User: A tyrosine closes the chain of profilin, an actin-binding protein, at the edge of the site considered here.

Target sequence: MDMHKTPNTTHLLRGDSSSPEPAEVAVLVGKDRSSFFVNGLTLGGQKCSVIRDSLLQDGEFTMDLRTKSTGGAPTFNITVTMTAKTLVLLMGKEGVHGGMINKKCYEMASHLRRSQY

Starting minibinder: QLEFSEAKEELDGNMPFILYALEKILLKLELLGKDKDGNQKAKVTIYEVKDPKDYSESNIIDKKIFDVTFSN

Backbone model:
Amino acid sequence: MDMHKTPNTTHLLRGDSSSPEPAEVAVLVGKDRSSFFVNGLTLGGQKCSVIRDSLLQDGEFTMDLRTKSTGGAPTFNITVTMTAKTLVLLMGKEGVHGGMINKKCYEMASHLRRSQY
Amino acid sequence: QLEFSEAKEELDGNMPFILYALEKILLKLELLGKDKDGNQKAKVTIYEVKDPKDYSESNIIDKKIFDVTFSN
């Protein structure tokens, strides 16, 4: 059996303070697909605009977001994707085009689905 | 503050996807560098667990590992 230390040493496998909260996840995967275009949403408390939503759309399963800036801070593109058992989020570096982030996130989800996740 | 990790210099070493389990699984992503064509390679470990909020070793029921490649 692989060592438990891997989950204990990485924040990606734990819900740390920078991870989305359950209520935020509920907004992402919820049936209301329109309110967040008007109101935005948050991820780990970070305010985001919704750019495009196909998260529940068969053959797509992606949702594109952009962080909101205050005081001239940089913004970042985020893609969310969903498989049967996972929600995968990827945020790009400053200046990385959203299409690139969507492609990488889509590819991760495709691998997970082929492995029955 | 959201730390969806691209932490600036980690894209080539650790590209931290934020992976959130919707069921009783936990995910780990490890970046393995790039292949000869510049595509990022990674290893994904999937832990099937009794309770997704419990990170103790006794919580792990099963483990699965697979390789992924992200096209450039």

What kind of evidence is there?

Model: Every structure and binding outcome here is a computational estimate, and none is measured. The starting binder has no reliably predicted pose. Each mutant is compared with the parent, the best design so far.

User: How does Ser5Phe with Ile46Met look for binding?

Model: Poor; predicted binding deteriorates. The binder's first strand gains an aromatic ring and its fourth loses a branched side chain, but without a dependable pose neither edit can be blamed.

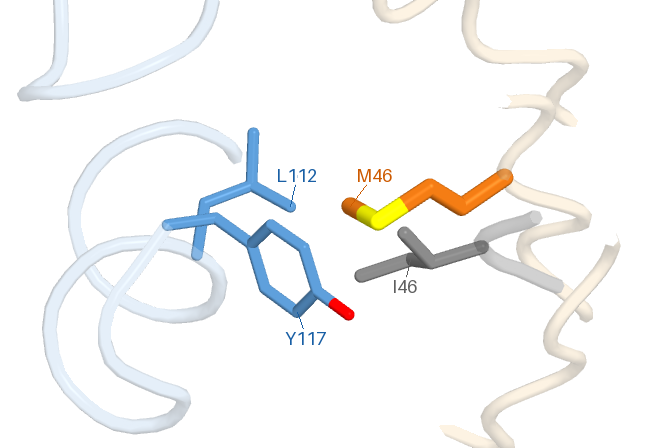
Ile46Met is shown with the old side chain gray, the new one orange, and target Leu112 and Tyr117 blue. Only one of the repeated predictions is pictured each time, with dashes for its possible hydrogen bonds; the description keeps to bonds found in a majority of the models.

User: What's the likely effect of Asn72Met?

Model: Likely a loss in binding. The binder's polar last residue becomes hydrophobic, and no trustworthy contacts explain the drop.

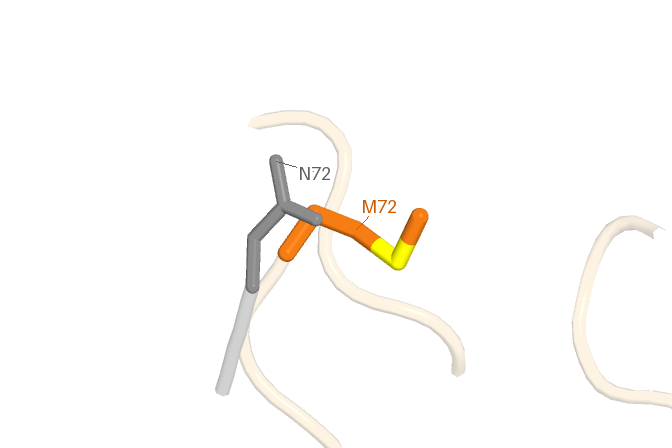
Asn72Met is overlaid on the mutant's pose, with no target residue close enough to draw.

User: Is Glu3Leu an improvement or a regression?

Model: Neither; it is predicted to perform on par. Removing this binder loop's negative charge leaves the pose unresolved.

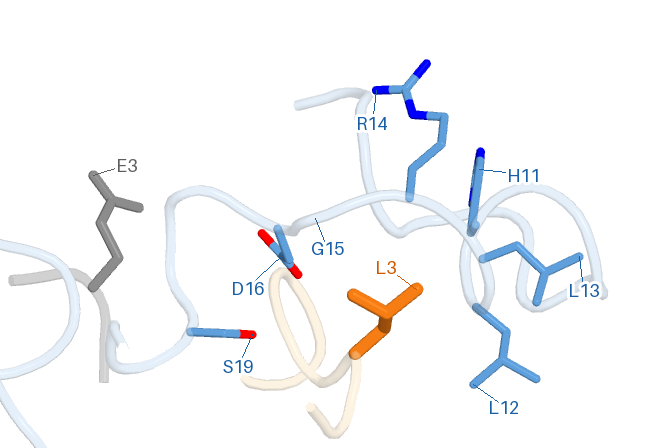
Glu3Leu is overlaid on the mutant's pose near target Leu12, Leu13 and Arg14.

User: Up, down or flat: how does Leu11Tyr with Lys64Ile affect binding?

Model: Down, by prediction. The binder's first strand gains an aromatic ring and its fifth loses a charge. Placement stays uncertain, as does the cause.

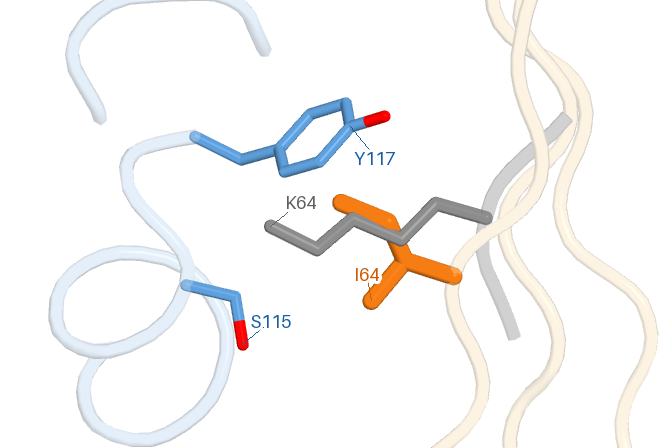
Lys64Ile appears beside target Ser115 and Tyr117.

User: Does Phe66Gln lose or gain affinity?

Model: It loses predicted affinity. A polar amide replaces a fifth-strand ring, possibly sacrificing hydrophobic packing, though no reliable pose confirms that.

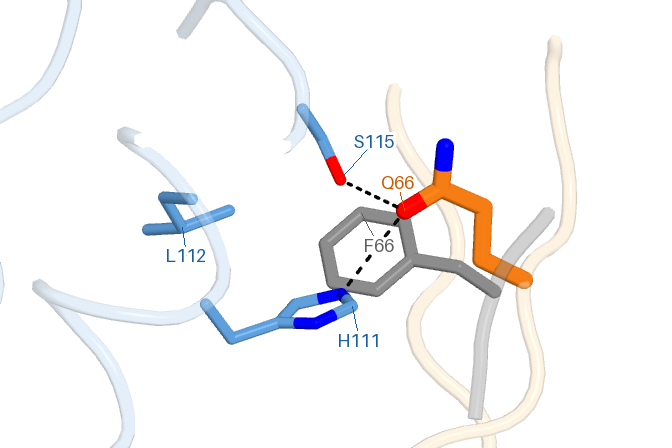
Phe66Gln appears beside target His111, Leu112 and Ser115.

User: Summarise the binding consequence of Glu3Ala.

Model: Essentially unaltered predicted binding. Like leucine, alanine leaves the pose unsettled, suggesting that this loop's charge matters little in this parent.

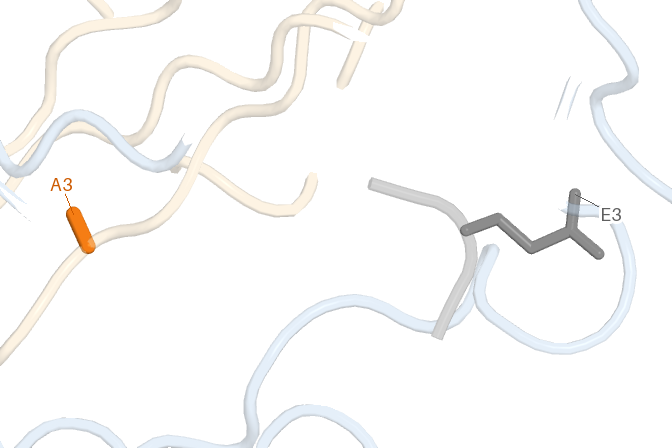
Glu3Ala is overlaid on the mutant's pose, with no target residue nearby.

User: How does Gln1Leu look?

Model: Promising: predicted binding improves. A credible pose emerges, with the binder's first residue resting against target Pro22. Leucine plausibly suits that nonpolar ring better than glutamine does. This mutant becomes the parent.

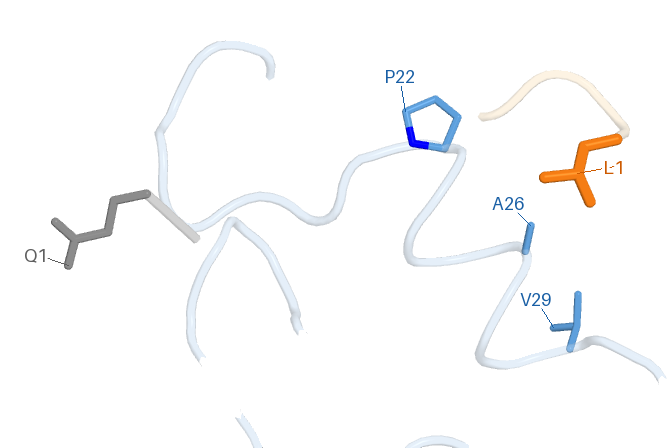
Gln1Leu is overlaid on the mutant's pose near target Pro22, Ala26 and Val29.

User: What should Leu26Glu with Ser56Thr do?

Model: Likely weaken binding. Neither the binder's third-strand Leu26 nor its loop Ser56 holds a steady target contact, yet the pose becomes uncertain. The contacts don't explain this.

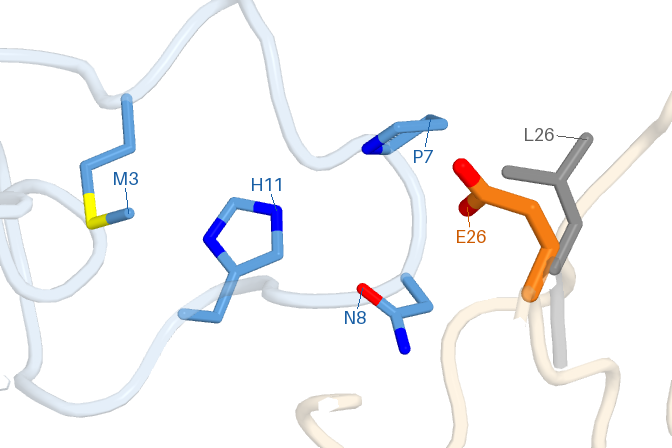
Leu26Glu appears with target Met3, Pro7, Asn8 and His11.

User: Is Ala21Arg a step forward or back?

Model: Back, in predicted binding. This second-strand alanine grazes target Lys85 and Thr86, while the mutant has no clear placement. Arginine may crowd the spot or repel the lysine.

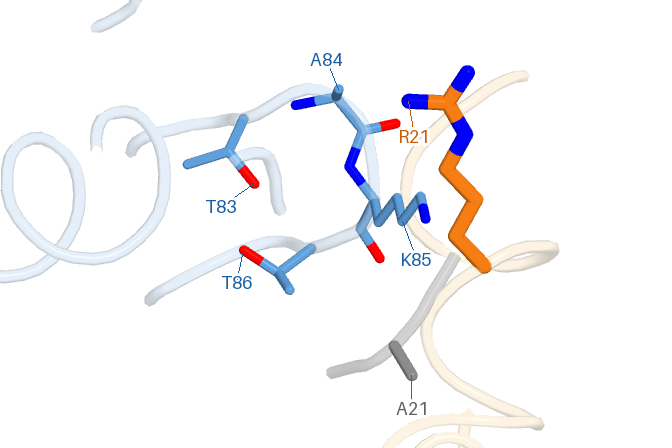
Ala21Arg is overlaid on the parent's pose near target Lys85 and Thr86.

User: Up, down or flat for Ile46Leu?

Model: Sharply down, by prediction. The binder's fourth-strand isoleucine lies against target Tyr117, that terminal tyrosine; with leucine, no dependable pose remains. The two are equal in size, so branching near the backbone, which also favors strands, may be what matters.

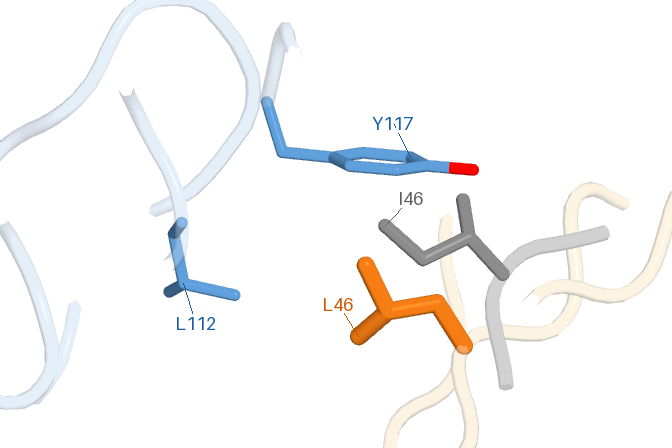
Ile46Leu appears beside target Leu112 and Tyr117.

User: Does Glu6Pro with Phe17Tyr gain or lose affinity?

Model: It loses computed affinity. In the parent, binder Glu6 hydrogen-bonds to target Ser19, and binder Phe17 nestles against target Val88, Leu90 and Met108. The mutant's pose is unresolved. Proline could disrupt the first strand, or tyrosine's hydroxyl could suit that greasy patch poorly.

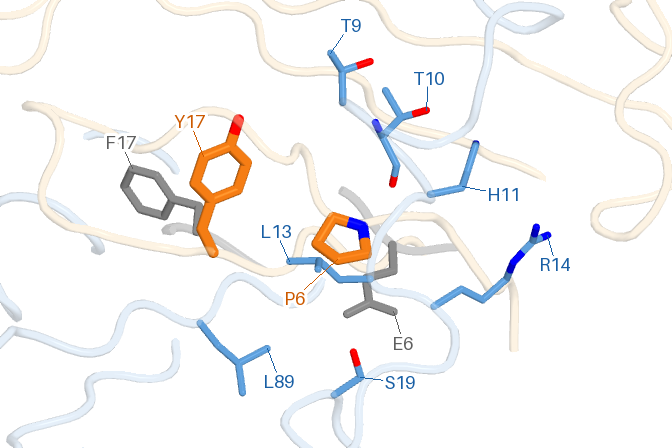
Glu6Pro and Phe17Tyr are overlaid on the parent's pose near target Leu13, Ser19 and Leu89.

User: Sum up Ile18Leu.

Model: Reduced predicted binding. This second-strand isoleucine meets target Leu89 through both backbone hydrogen bonding and packing. Leucine leaves the pose uncertain, perhaps because it supports the paired strand less well.

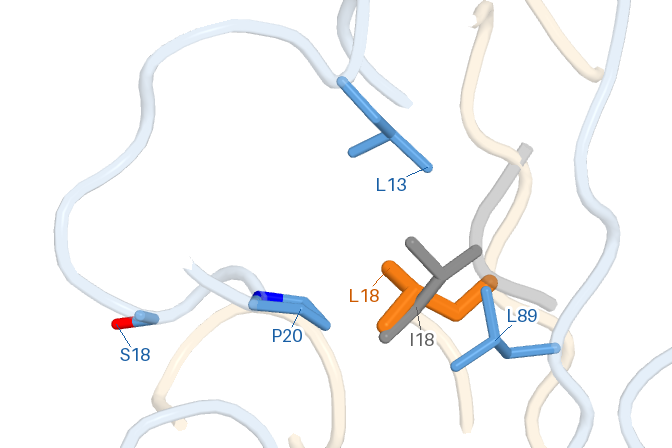
Ile18Leu appears with target Leu13, Pro20 and Leu89.

User: How does Ala7His look for binding?

Model: Poor; modelled binding weakens. This first-strand alanine has no consistent target contact, so the contacts don't reveal why histidine unsettles the pose.

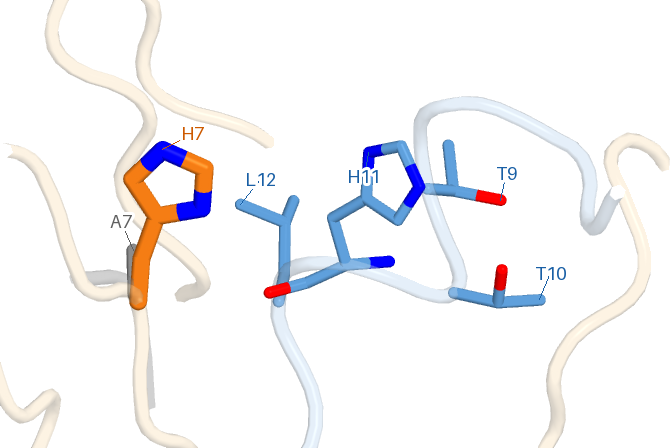
Ala7His appears with target Thr9, Thr10, His11 and Leu12.

User: What's the likely effect of Leu27Ser with Tyr55Gln?

Model: Likely a loss. The binder's third-strand Leu27 brushes target Thr86, and its loop Tyr55 skims target His4. The mutant lacks a reliable pose. Smaller polar residues might weaken those contacts or the binder's fold, but the edits' effects cannot be separated.

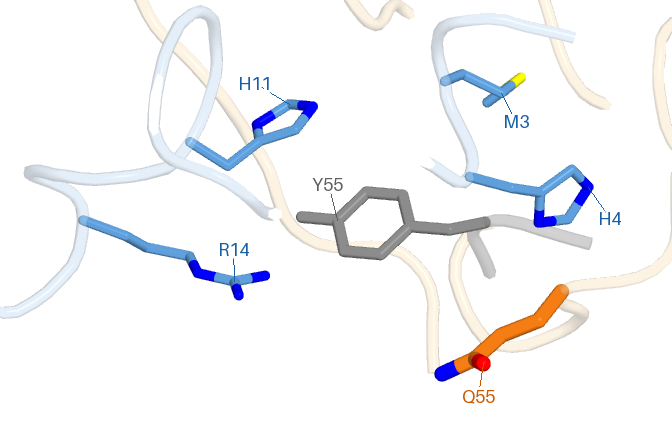
Tyr55Gln is overlaid on the parent's pose near target Met3, His4 and His11.

User: Is Pro16Gln an improvement or a regression?

Model: A predicted improvement. Proline in the binder's second strand only grazes target Leu89 and Leu90, whereas glutamine pairs backbone to backbone with target Met91. Proline lacks a backbone NH, so supplying one probably extends the strand pairing. Binder Asn14 also gains a backbone hydrogen bond with target Lys93, and both it and binder Met15 now touch target Val96. This edit is kept.

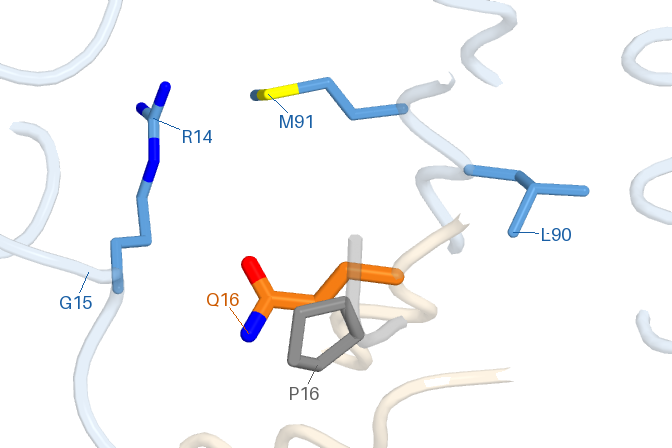
Pro16Gln appears beside target Leu90 and Met91.

User: Up, down or flat for Phe66Ile?

Model: Strongly up, by prediction. The fifth-strand phenylalanine contacts target Leu112, Ser115 and Tyr117; isoleucine keeps the first two and trades Tyr117 for target His111. The pose shifts, and binder Val44 reaches target Leu112. A more compact, still hydrophobic side chain may seat the sheet better against this helix. This becomes the parent.

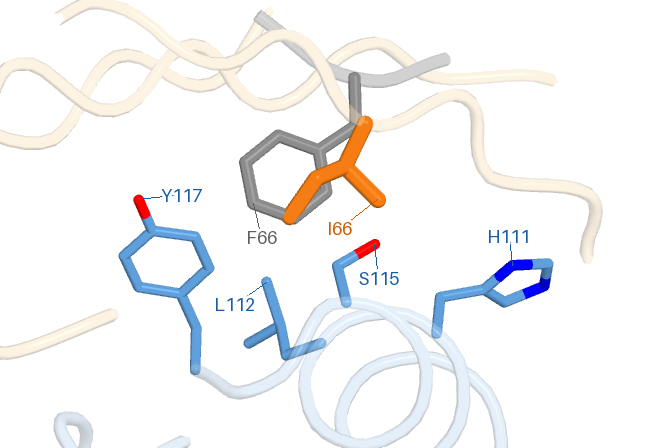
Phe66Ile appears with target His111, Leu112, Ser115 and Tyr117.

User: Does Glu6Gln lose or gain affinity?

Model: Neither, as modelled. This first-strand position keeps its hydrogen bond to target Ser19, which apparently needs no charge. The pose shifts and adds backbone pairing with target Leu13, without evident benefit. The parent stays.

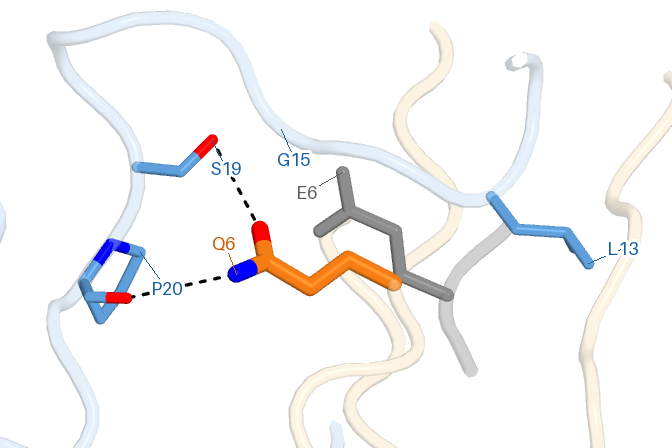
Glu6Gln appears with target Leu13, Gly15, Ser19 and Pro20.

User: Summarise Glu3Tyr with Phe70Leu.

Model: Enhanced predicted binding. The binder's loop glutamate has no steady partner, but tyrosine leans on target Pro7. In the fifth strand, leucine keeps phenylalanine's contact with target Met108 and exchanges target Lys104 for Glu107. Binder Phe17 picks up target Lys104 and binder Leu22 meets target Leu87, while binder Val44 loses target Met108. Aromatic packing on proline or a better fit along the helix could contribute; neither edit is tested alone. Both are kept.

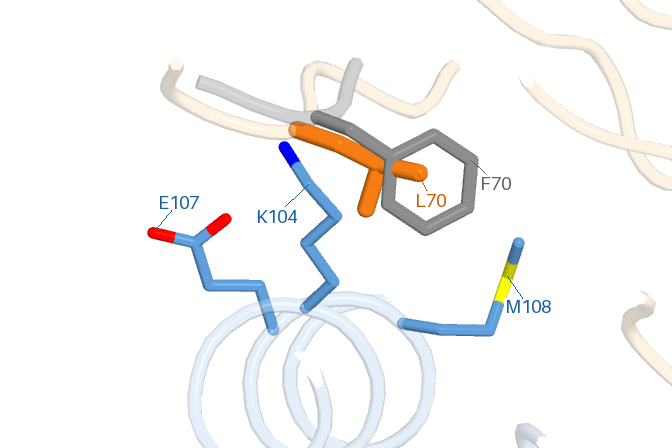
Phe70Leu appears beside target Lys104, Glu107 and Met108.

User: How does Phe17Gln look?

Model: Very poor; predicted binding falls steeply. The second-strand ring sits among target Val88, Leu90, Lys104 and Met108, whereas glutamine makes only a backbone pairing with target Met91 in a shifted pose. Neighboring binder residues find new packing, but binder Ile18 loses its backbone bond to target Leu89, and binder Tyr3 and Met15 leave target Pro7 and Val96, respectively. The ring probably anchors the strand in register.

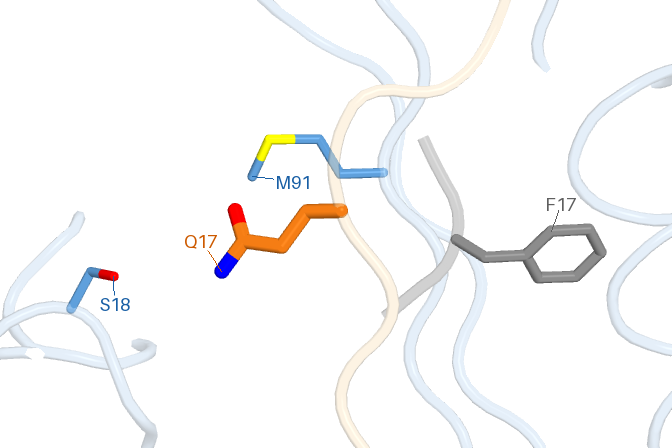
Phe17Gln is overlaid on the mutant's pose near target Ser18 and Met91.

User: Which design ranks best overall?

Model: The one carrying Gln1Leu, Glu3Tyr, Pro16Gln, Phe66Ile and Phe70Leu. It is predicted to bind far better than the start, with a confidently modelled interface.

Its sequence: LLYFSEAKEELDGNMQFILYALEKILLKLELLGKDKDGNQKAKVTIYEVKDPKDYSESNIIDKKIIDVTLSN

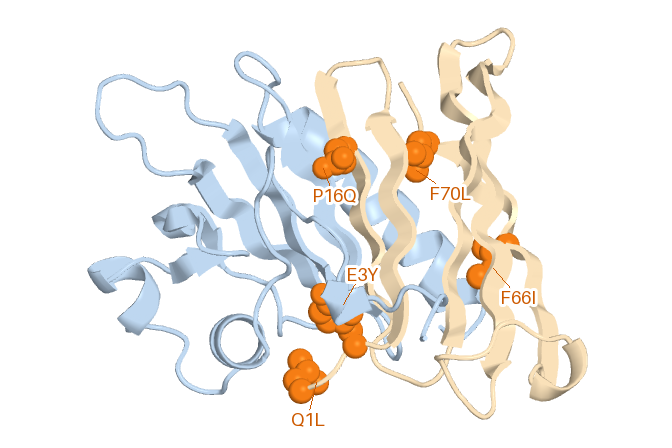
The final complex shows the target pale blue, the binder pale orange, and side chains differing from the start as orange spheres.

User: What does this target want from a binder?

Model: The predictions favor an extended strand pairing, with binder Asn14, Gln16, Ile18, Tyr20 and Leu22 bonded along the backbone of target Lys93, Met91, Leu89, Leu87 and Lys85. That stretch appears to want a backbone NH at 16, phenylalanine at 17 for the hydrophobic patch, isoleucine at 18 and something small at 21.

They also favor aliphatic packing along the target's last helix and tail: binder Ile66 against target His111 and Leu112, binder Leu70 against target Met108, and binder Ile46 against target Tyr117. Binder Tyr3 adds a contact with target Pro7, while binder Leu1 helps early but has no steady contact in the final model.

They disfavor, in the binder, proline at 16, glutamine at 17 or 66, arginine at 21, and even the seemingly mild swap of isoleucine for leucine at 18 or 46.